Mutating a helical minibinder against a Desulfovibrio AIG2-like protein

The target was a gamma-glutamylcyclotransferase AIG2-like domain-containing protein from Desulfovibrio, possibly just one domain of it: MMREPLLKVYGHVYPISDAFYADLDAACADALADDADEPVLCREGDMARVSFEGVYFPVDDVLAALARHLRPEHQGKLDVLDLENWRLTRHLFDQGRIRSSSAPLNNVLDYSGH

The starting binder had 68 residues: MSLLEQMEELEEKMAGYVAMIDEAEREYAGDPERLKELKREIAEGLFEVMREYNRVEGAYIRYYKRNQ

This is the structural model for those sequences.
Amino acid sequence: MMREPLLKVYGHVYPISDAFYADLDAACADALADDADEPVLCREGDMARVSFEGVYFPVDDVLAALARHLRPEHQGKLDVLDLENWRLTRHLFDQGRIRSSSAPLNNVLDYSGH
Amino acid sequence: MSLLEQMEELEEKMAGYVAMIDEAEREYAGDPERLKELKREIAEGLFEVMREYNRVEGAYIRYYKRNQ
């Protein structure tokens, strides 16, 4: 069987500026999504959303872009779901910094704030 | 339905998928190949819910937490 998507990335950041969005867009450019018709990054007013399913996502470049722009007022996250290794890595934006943690996918609700 | 209610409903769906994974791990502990296949099937449903949760959570932050 040909390869199925083993990597999914879902995230959002608020508020977004034109410069911040442009850096995120550039960082996402090398993503290899399975569905070329579905945008990996989109903007909904003053919020940016990442939605990726595929074989490669440039997580380090996106985290670097976030690190350049995040301020204490920013809220959001970037979740990296690795089906091959059965892991969720959650990158939370907190006080202008990125706080990362990883756990098995069984623990998805432990990160929702419940 | 409010955004908060939508998030709560999606969290219930995620809890359901997690319960299915936990049950599969107990039931198929002796059959690792079958367990891997079953977990992958359940995970596709879980991921669909997580994708929608990401959309709704972002909208919630945009509209409600900024104005508090």
């Amino acid at each position: 069987m040909m390869r199925e998507p083993l990597l999914k990335v879902y995230g959002h950041v608020y508020p977004i500026s034109d410069a911040f969005y442009a850096d995120l867009d550039a960082a996402c450019a090398d993503a290899l999504a399975d569905d070329a018709d579905e945008p990996v990054l989109c903007r909904e007013g003053d919020m940016a959303r990442v939605s990726f399913e595929g074989v490669y996502f440039p997580v380090d470049d996106v985290l670097a872009a976030l690190a350049r722009h995040l301020r204490p007022e920013h809220q959001g996250k970037l979740d990296v779901l690795d089906l091959e290794n059965w892991r969720l890595t959650r990158h939370l934006f907190d006080q202008g910094r990125i706080r990362s943690s990883s756990a098995p996918l069984n623990n998805v609700l432990d990160y929702s704030g419940h | 339905m409010s955004l908060l209610e939508q998030m709560e409903e999606l969290e219930e769906k995620m809890a359901g998928y997690v319960a299915m994974i936990d049950e599969a791990e107990r039931e198929y502990a002796g059959d690792p190949e079958r367990l891997k296949e079953l977990k992958r099937e359940i995970a596709e449903g879980l991921f669909e819910v997580m994708r929608e949760y990401n959309r709704v959570e972002g909208a919630y932050i945009r509209y409600y937490k900024r104005n508090q």

The site lay across the target's strands and neighboring loops. Target residues Leu81, Leu83, Trp86, Leu105, Val108 and Leu109 formed a hydrophobic region, beside a more polar surface carrying Lys8, Tyr10, His12, Tyr14, Arg49, Glu53 and Lys77. The binder's second helix ran along both, while its first helix met the target around Trp86, Asn106 and Leu109.

Every structure and binding outcome here was computed, and nothing was measured. Each design added mutations to the baseline, meaning the best binder up to that point, and was compared with it.

1. E25D + E57A had a strongly negative predicted effect. Binder Glu25 had hydrogen-bonded to target Asn106, and binder Glu57 had rested on target His12 while forming a salt bridge with Lys77. Aspartate has less reach and alanine has no charge, so either mutation could have removed an anchor. No reliable bound structure emerged to distinguish them.

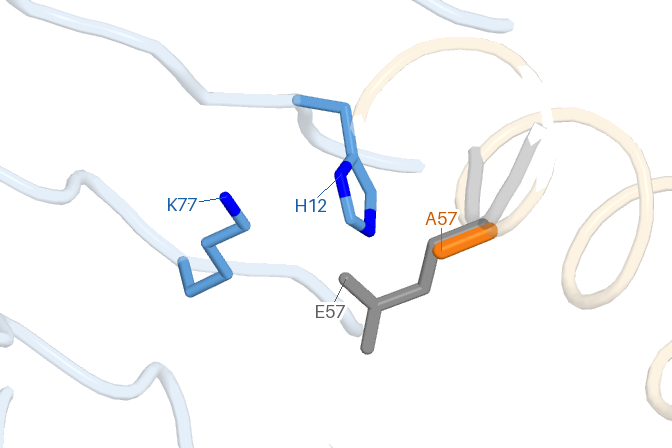
E57A beside target His12 and Lys77, with the old side chain in gray, the new one in orange and target residues in blue. Throughout, dashed lines are the polar contacts of just the one model drawn; the description keeps to bonds found in a majority of the models.

2. With F47M + E57L, predicted binding was greatly reduced. Binder Phe47 had lain against target Lys8, Leu81, Leu83 and Leu105. Methionine replaced that ring with a flexible chain, while leucine at 57 could not pair with target Lys77. The binder again could not be placed with confidence, and the loss of Glu57, common to both designs, became a suspect.

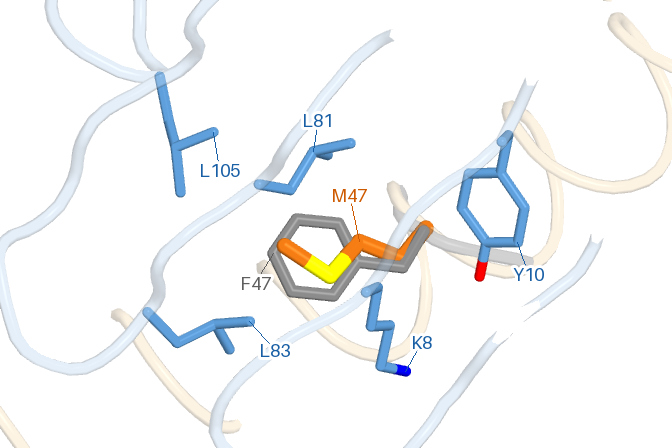
F47M among target Lys8, Tyr10, Leu81, Leu83 and Leu105.

3. E57Q + R62K + R66P was predicted to be highly damaging. Binder Gln57 gave up target His12 and Lys77 for a hydrogen bond to the backbone of target Gly113. Binder Lys62 kept target Tyr14 but lost arginine's links to target Glu44 and Asp46. Position 66 made little contact either way, although proline can disrupt a helix. Suspicion of a need for charge at 57 grew, but that position never changed alone.

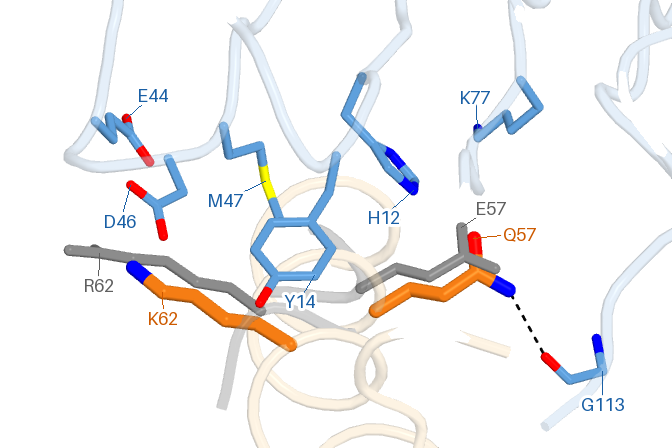
R62K and E57Q with target His12, Tyr14, Glu44, Asp46, Lys77 and Gly113.

4. A15Y left predicted binding essentially unchanged. Binder Ala15 had only grazed target Leu109, and tyrosine settled against it. Meanwhile, binder Glu11 lost its packing on that same leucine, and binder Arg62 exchanged its salt bridge to target Asp46 for contact with Met47. The gains and losses may have canceled, and the starting binder remained the baseline.

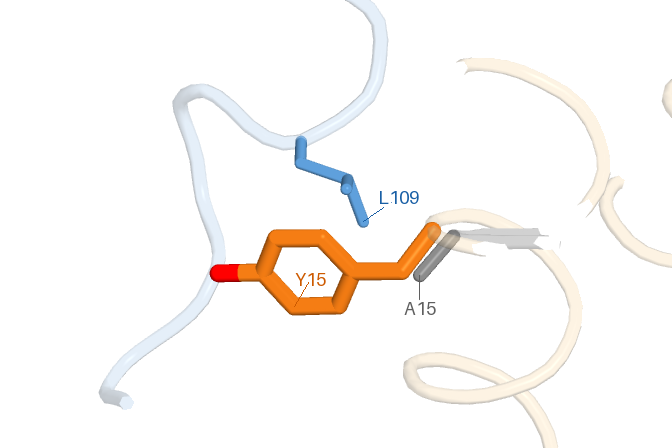
A15Y next to target Leu109.

5. E44R + N54L was computed to be unfavorable. Reversing the charge at binder position 44 switched its salt bridge from target Lys8 to Glu4. Binder Asn54 had hydrogen-bonded to the backbone of target Gly11 and Val50, whereas Leu54 packed on target Tyr10, Lys77 and Asp79 without those bonds. Leaving backbone groups unpaired can be costly, but the two mutations could not be separated.

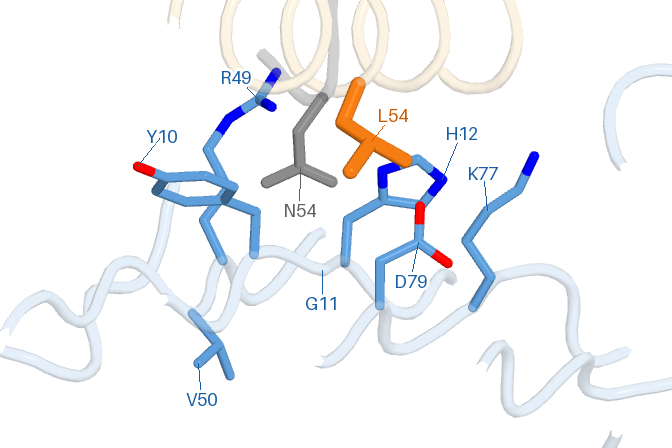
N54L with target Tyr10, Gly11, His12, Arg49, Val50, Lys77 and Asp79.

6. For N54D, the predicted effect was positive. Binder Asp54 preserved asparagine's packing on target Tyr10 and Gly11 and its hydrogen bond to the Gly11 backbone. It added a hydrogen bond to target His12 and salt bridges to Arg49 and Lys77. Placing a negative charge between basic residues, with almost no change in shape, probably outweighed the loss of binder Glu44's bridge to target Lys8. This design became the baseline.

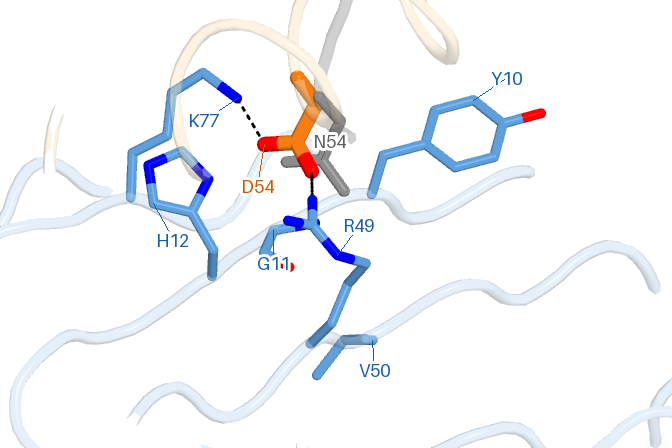
N54D with target Tyr10, Gly11, His12, Arg49, Val50 and Lys77.

7. E25R + L46I + R55M sharply reduced predicted binding. Binder Ile46 gained packing on target Val108, but binder Met55 kept only a glancing contact with target Arg49. Both binder Arg25 and the unmutated Asp22 lost their positions' hydrogen bonds to target Asn106, and binder Glu57 lost its bridge to target Lys77. These polar losses plausibly exceeded the small hydrophobic gain.

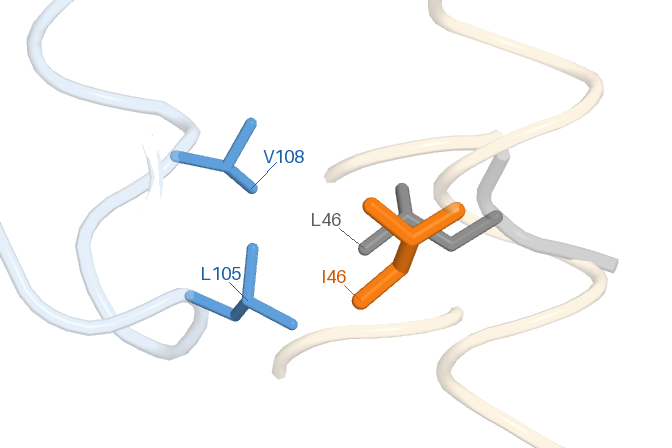
L46I beside target Leu105 and Val108.

8. R40Q + A43V + D54H was computed to be very unfavorable. Binder Gln40 let go of target Leu83, which binder Val43 now touched along with Trp86. Binder His54 hydrogen-bonded to target Arg49, Val50 and Ser51 but lacked aspartate's salt bridges. Farther along, binder Ile61 lost target Gln75, and binder Arg62 lost target Tyr14 and Asp46. The larger side chains at 43 and 54 may have shifted the helix.

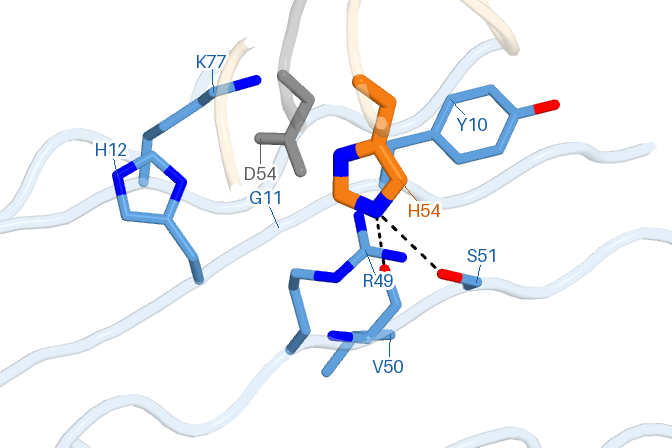
D54H with target Tyr10, Gly11, His12, Arg49, Val50, Ser51 and Lys77.

9. R51K + R62K was predicted to be advantageous. Binder Lys51 stayed on target Tyr10 and formed a salt bridge with Glu53, which arginine had not made in the baseline. Binder Lys62 stayed on target Tyr14, trading the Asp46 bridge for packing on Met47. Binder Met14 also reached target Val108. Lysine's slimmer tip may have fitted better at either position, and both mutations were carried forward. R62K had also appeared in design 3, so it was not damaging in every setting.

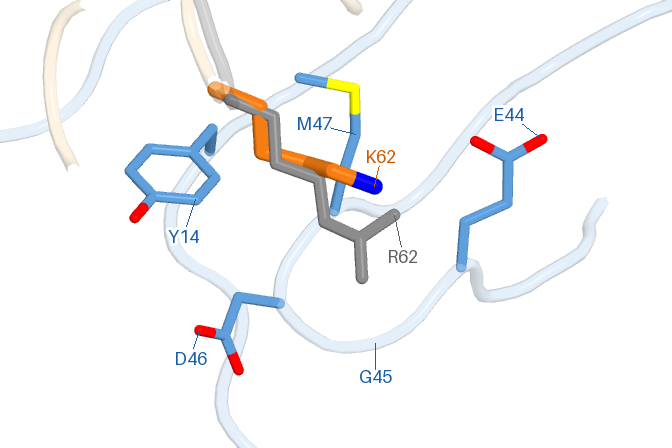
R62K with target Tyr14, Glu44, Gly45, Asp46 and Met47.

10. Predicted binding improved with I21V + F47T + R66E. Binder Val21 still touched target Trp86. Binder Thr47 retained target Lys8, Leu81 and Leu83 and added a hydrogen bond to Lys8. It no longer reached target Leu105, but binder Leu46 and Met50 now did, suggesting that removing the ring let its neighbors settle closer. Binder Glu66 replaced a salt bridge to target Asp46 with a hydrogen bond to Tyr14. All three mutations entered the baseline, with their separate contributions unknown.

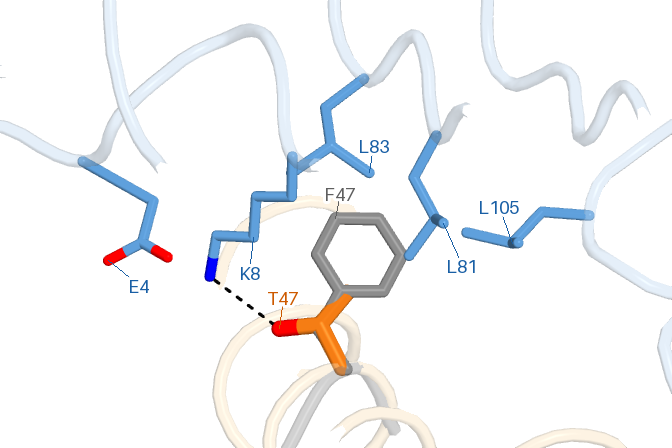
F47T with target Glu4, Lys8, Leu81, Leu83 and Leu105.

11. The predicted effect of M50F + K62Y + K65L was negative. Binder Phe50 kept most of methionine's partners but exchanged target Leu105 for the charged Asp79, a poorer match for a nonpolar ring. Binder Tyr62 added contact with target Asp46 and Met47, while binder Leu65 lost lysine's hold on target Tyr14 and the Glu73 backbone. Binder Glu57's bridge to target Lys77 also disappeared. The added bulk apparently did not repay these losses.

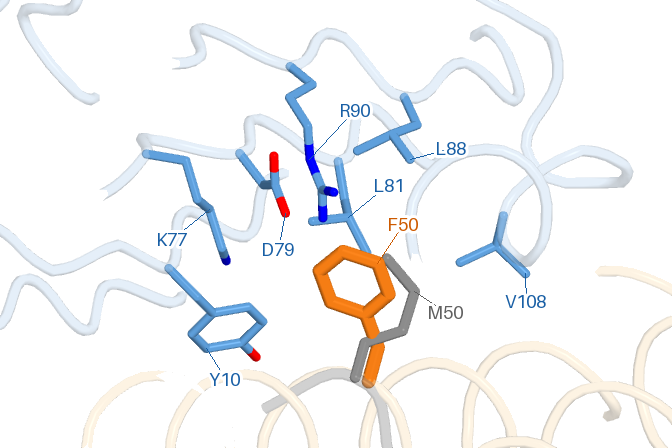
M50F among target Tyr10, Lys77, Asp79, Leu81, Leu88, Arg90 and Val108.

12. V21H + K51W was predicted to be damaging. Binder His21 added hydrogen bonds to target Trp86 and Asn106, but binder Glu25 lost its own bond to Asn106. Binder Trp51 stayed on target Tyr10 and replaced the Glu53 salt bridge with a hydrogen bond to Ser51. Either ring may have been too bulky, although the contacts did not single out a cause.

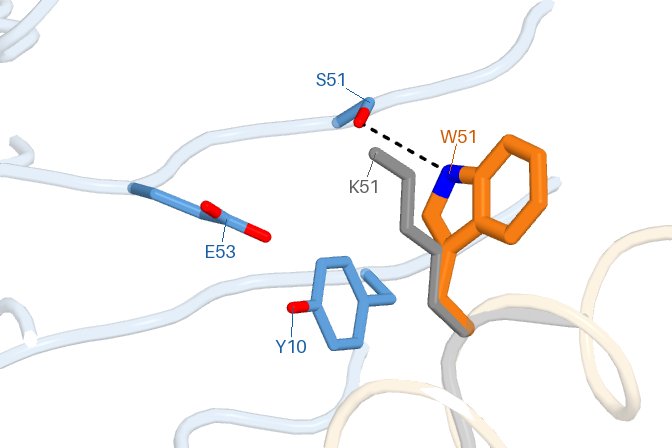
K51W beside target Tyr10, Ser51 and Glu53.

13. A15L + D22E + L46F was predicted to be tolerated, with no clear gain. Binder Leu15 reached target Leu109, and binder Phe46 extended leucine's contact with target Leu105 to Trp86 and Val108. The longer binder Glu22, however, lost aspartate's hydrogen bond to target Asn106. Extra packing may have offset that loss, and the baseline was retained.

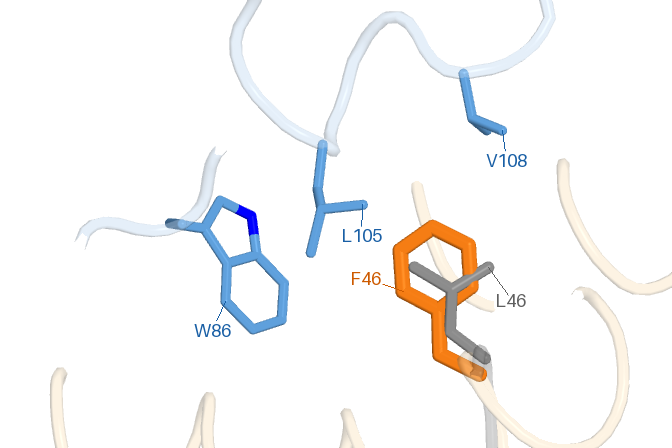
L46F with target Trp86, Leu105 and Val108.

14. A43E alone had a large negative predicted effect. Binder Ala43 had sat against target Trp86. Glutamate kept that contact, touched target Leu83 and even formed a salt bridge with Lys8, while binder Thr47 lost Leu83. The likely cost was pushing a larger, charged side chain into a tight hydrophobic spot. Crowding would also fit the result with valine in design 8.

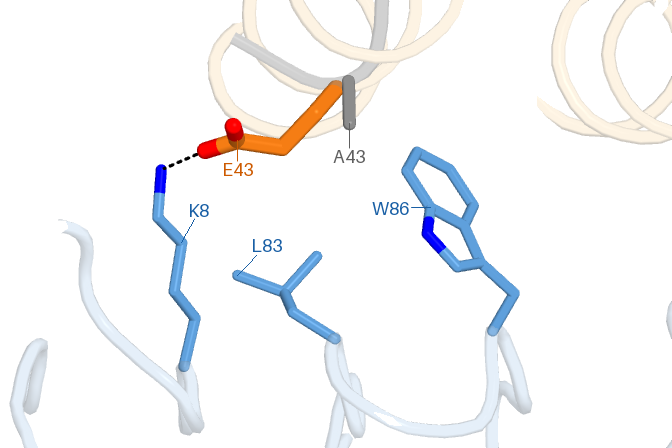
A43E with target Lys8, Leu83 and Trp86.

15. K39I + L46M + K62E was computed to be strongly unfavorable. Binder Lys39, Leu46 and Lys62 had packed on target Trp86, Leu105 and Tyr14, respectively. Isoleucine has less reach than lysine, and glutamate at 62 could have been repelled by target Glu44 and Asp46. These remained guesses, because the new complex was too uncertain to read contacts from.

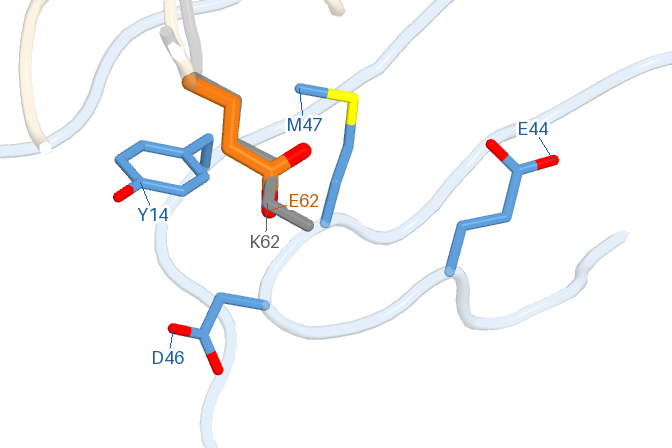
K62E near target Tyr14, Glu44, Asp46 and Met47.

16. With K51E + Y53F, predicted binding was about the same. Binder Glu51 kept target Tyr10 and hydrogen-bonded to Ser51, although it now faced the like charge of target Glu53. Binder position 53 went from brushing target His114 to no consistent contact. Lysine's salt bridge therefore seemed dispensable, which made its loss an unlikely sole explanation for design 12. Neither mutation was kept.

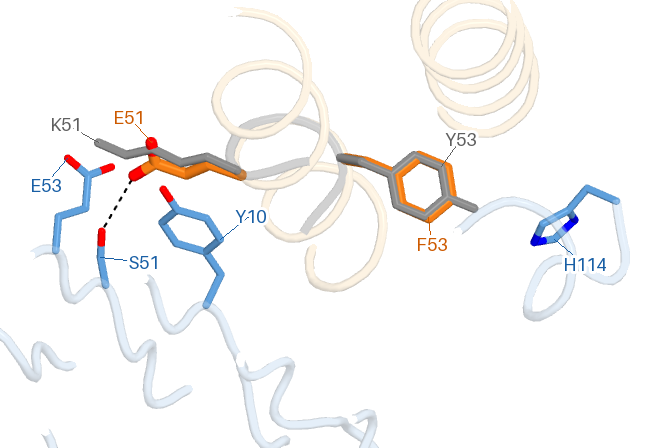
K51E and Y53F with target Tyr10, Ser51, Glu53 and His114.

17. R40L + I61V had a neutral predicted effect. Binder Leu40 packed on target Leu6 and Leu83, which arginine had scarcely reached, and binder Val61 kept isoleucine's contacts with target Tyr14 and Gln75. Both positions seemed to allow some latitude, but the added packing brought no evident benefit and the baseline stood.

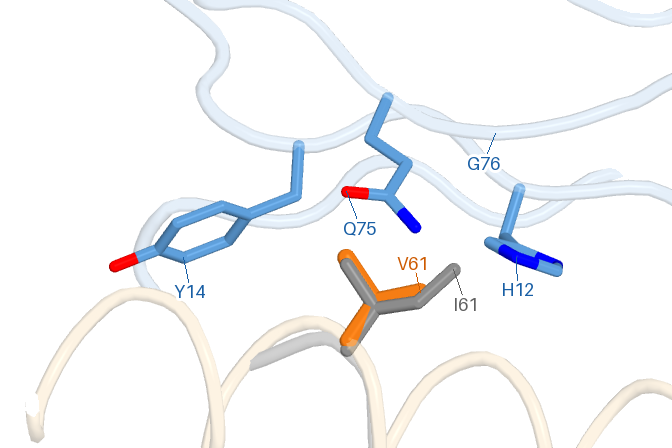
I61V with target His12, Tyr14, Gln75 and Gly76.

18. V21I + L46V reduced predicted binding. Binder Ile21, the starting residue restored, touched target Trp86 as valine had. The shorter binder Val46 largely withdrew from target Leu105, as did binder Met50. In the first helix, binder Glu11 and Val18 lost their packing on target Leu109 and Asn106. The pair appeared to loosen both helices around this part of the target.

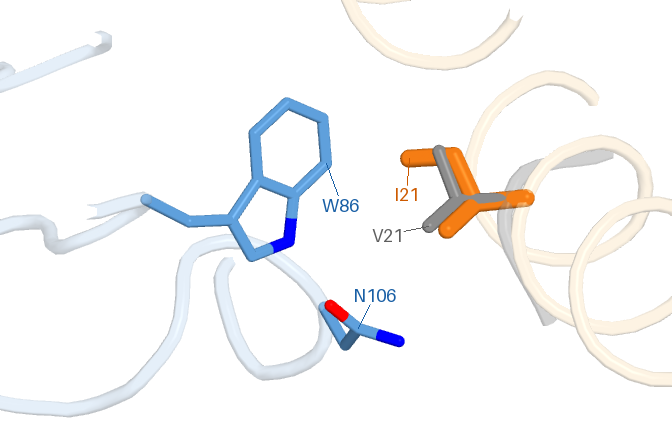
V21I beside target Trp86 and Asn106.

19. D54M was predicted to be tolerated, performing about as well as the baseline. Binder Met54 lost aspartate's side-chain hydrogen bonds and its bridge to target Lys77, yet packed across target Tyr10, Gly11, His12, Lys77 and Asp79. A flexible, unbranched chain seemingly recovered through packing what it gave up in polar bonds, so a charge was not essential here. The baseline kept aspartate.

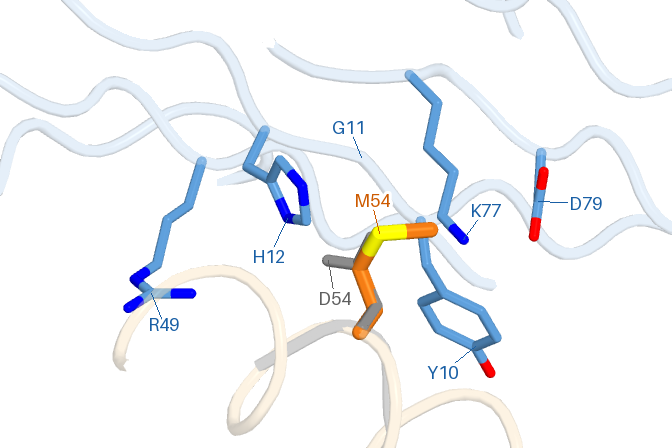
D54M with target Tyr10, Gly11, His12, Arg49, Lys77 and Asp79.

The best binder overall was design 10, carrying I21V + F47T + R51K + N54D + R62K + R66E. Its interface was modelled with confidence, and its predicted binding was far better than that of the starting binder: MSLLEQMEELEEKMAGYVAMVDEAEREYAGDPERLKELKREIAEGLTEVMKEYDRVEGAYIKYYKENQ

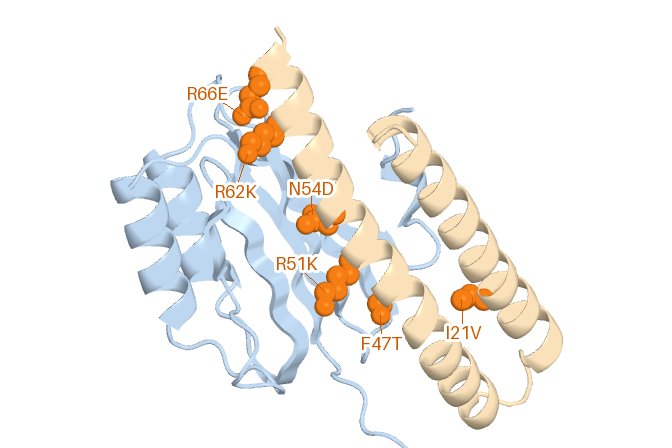
The final complex, with the target in pale blue, the binder in pale orange and side chains that differ from the start as orange spheres.

Against the target's hydrophobic region, the predictions favored a close fit over added bulk. The best binder used Met14, Leu46 and Met50 to cover target Leu81, Leu88, Leu105, Val108 and Leu109, with small Val21 and Ala43 against target Trp86. Binder Thr47 suited the border, touching target leucines while hydrogen-bonding to target Lys8.

On the polar surface, the predictions favored acidic binder residues at 54 and 57, facing target His12 and Lys77. Asp54 was the only mutation predicted to help on its own, though methionine later matched it. Binder position 51 needed to lie along target Tyr10 but accepted either charge. Binder Ile61, Lys62, Lys65 and Glu66 gathered around target Tyr14, while binder Asp22 and Glu25 hydrogen-bonded to target Asn106.

The clearest thing to avoid was glutamate at binder position 43. The predictions also argued against replacing binder Glu57 or Glu25, shortening Leu46, or placing rings at 21, 50, 51 and 54, although that evidence came entirely from combined mutations. Larger hydrophobic residues at binder positions 15 and 40 added contacts without a predicted gain.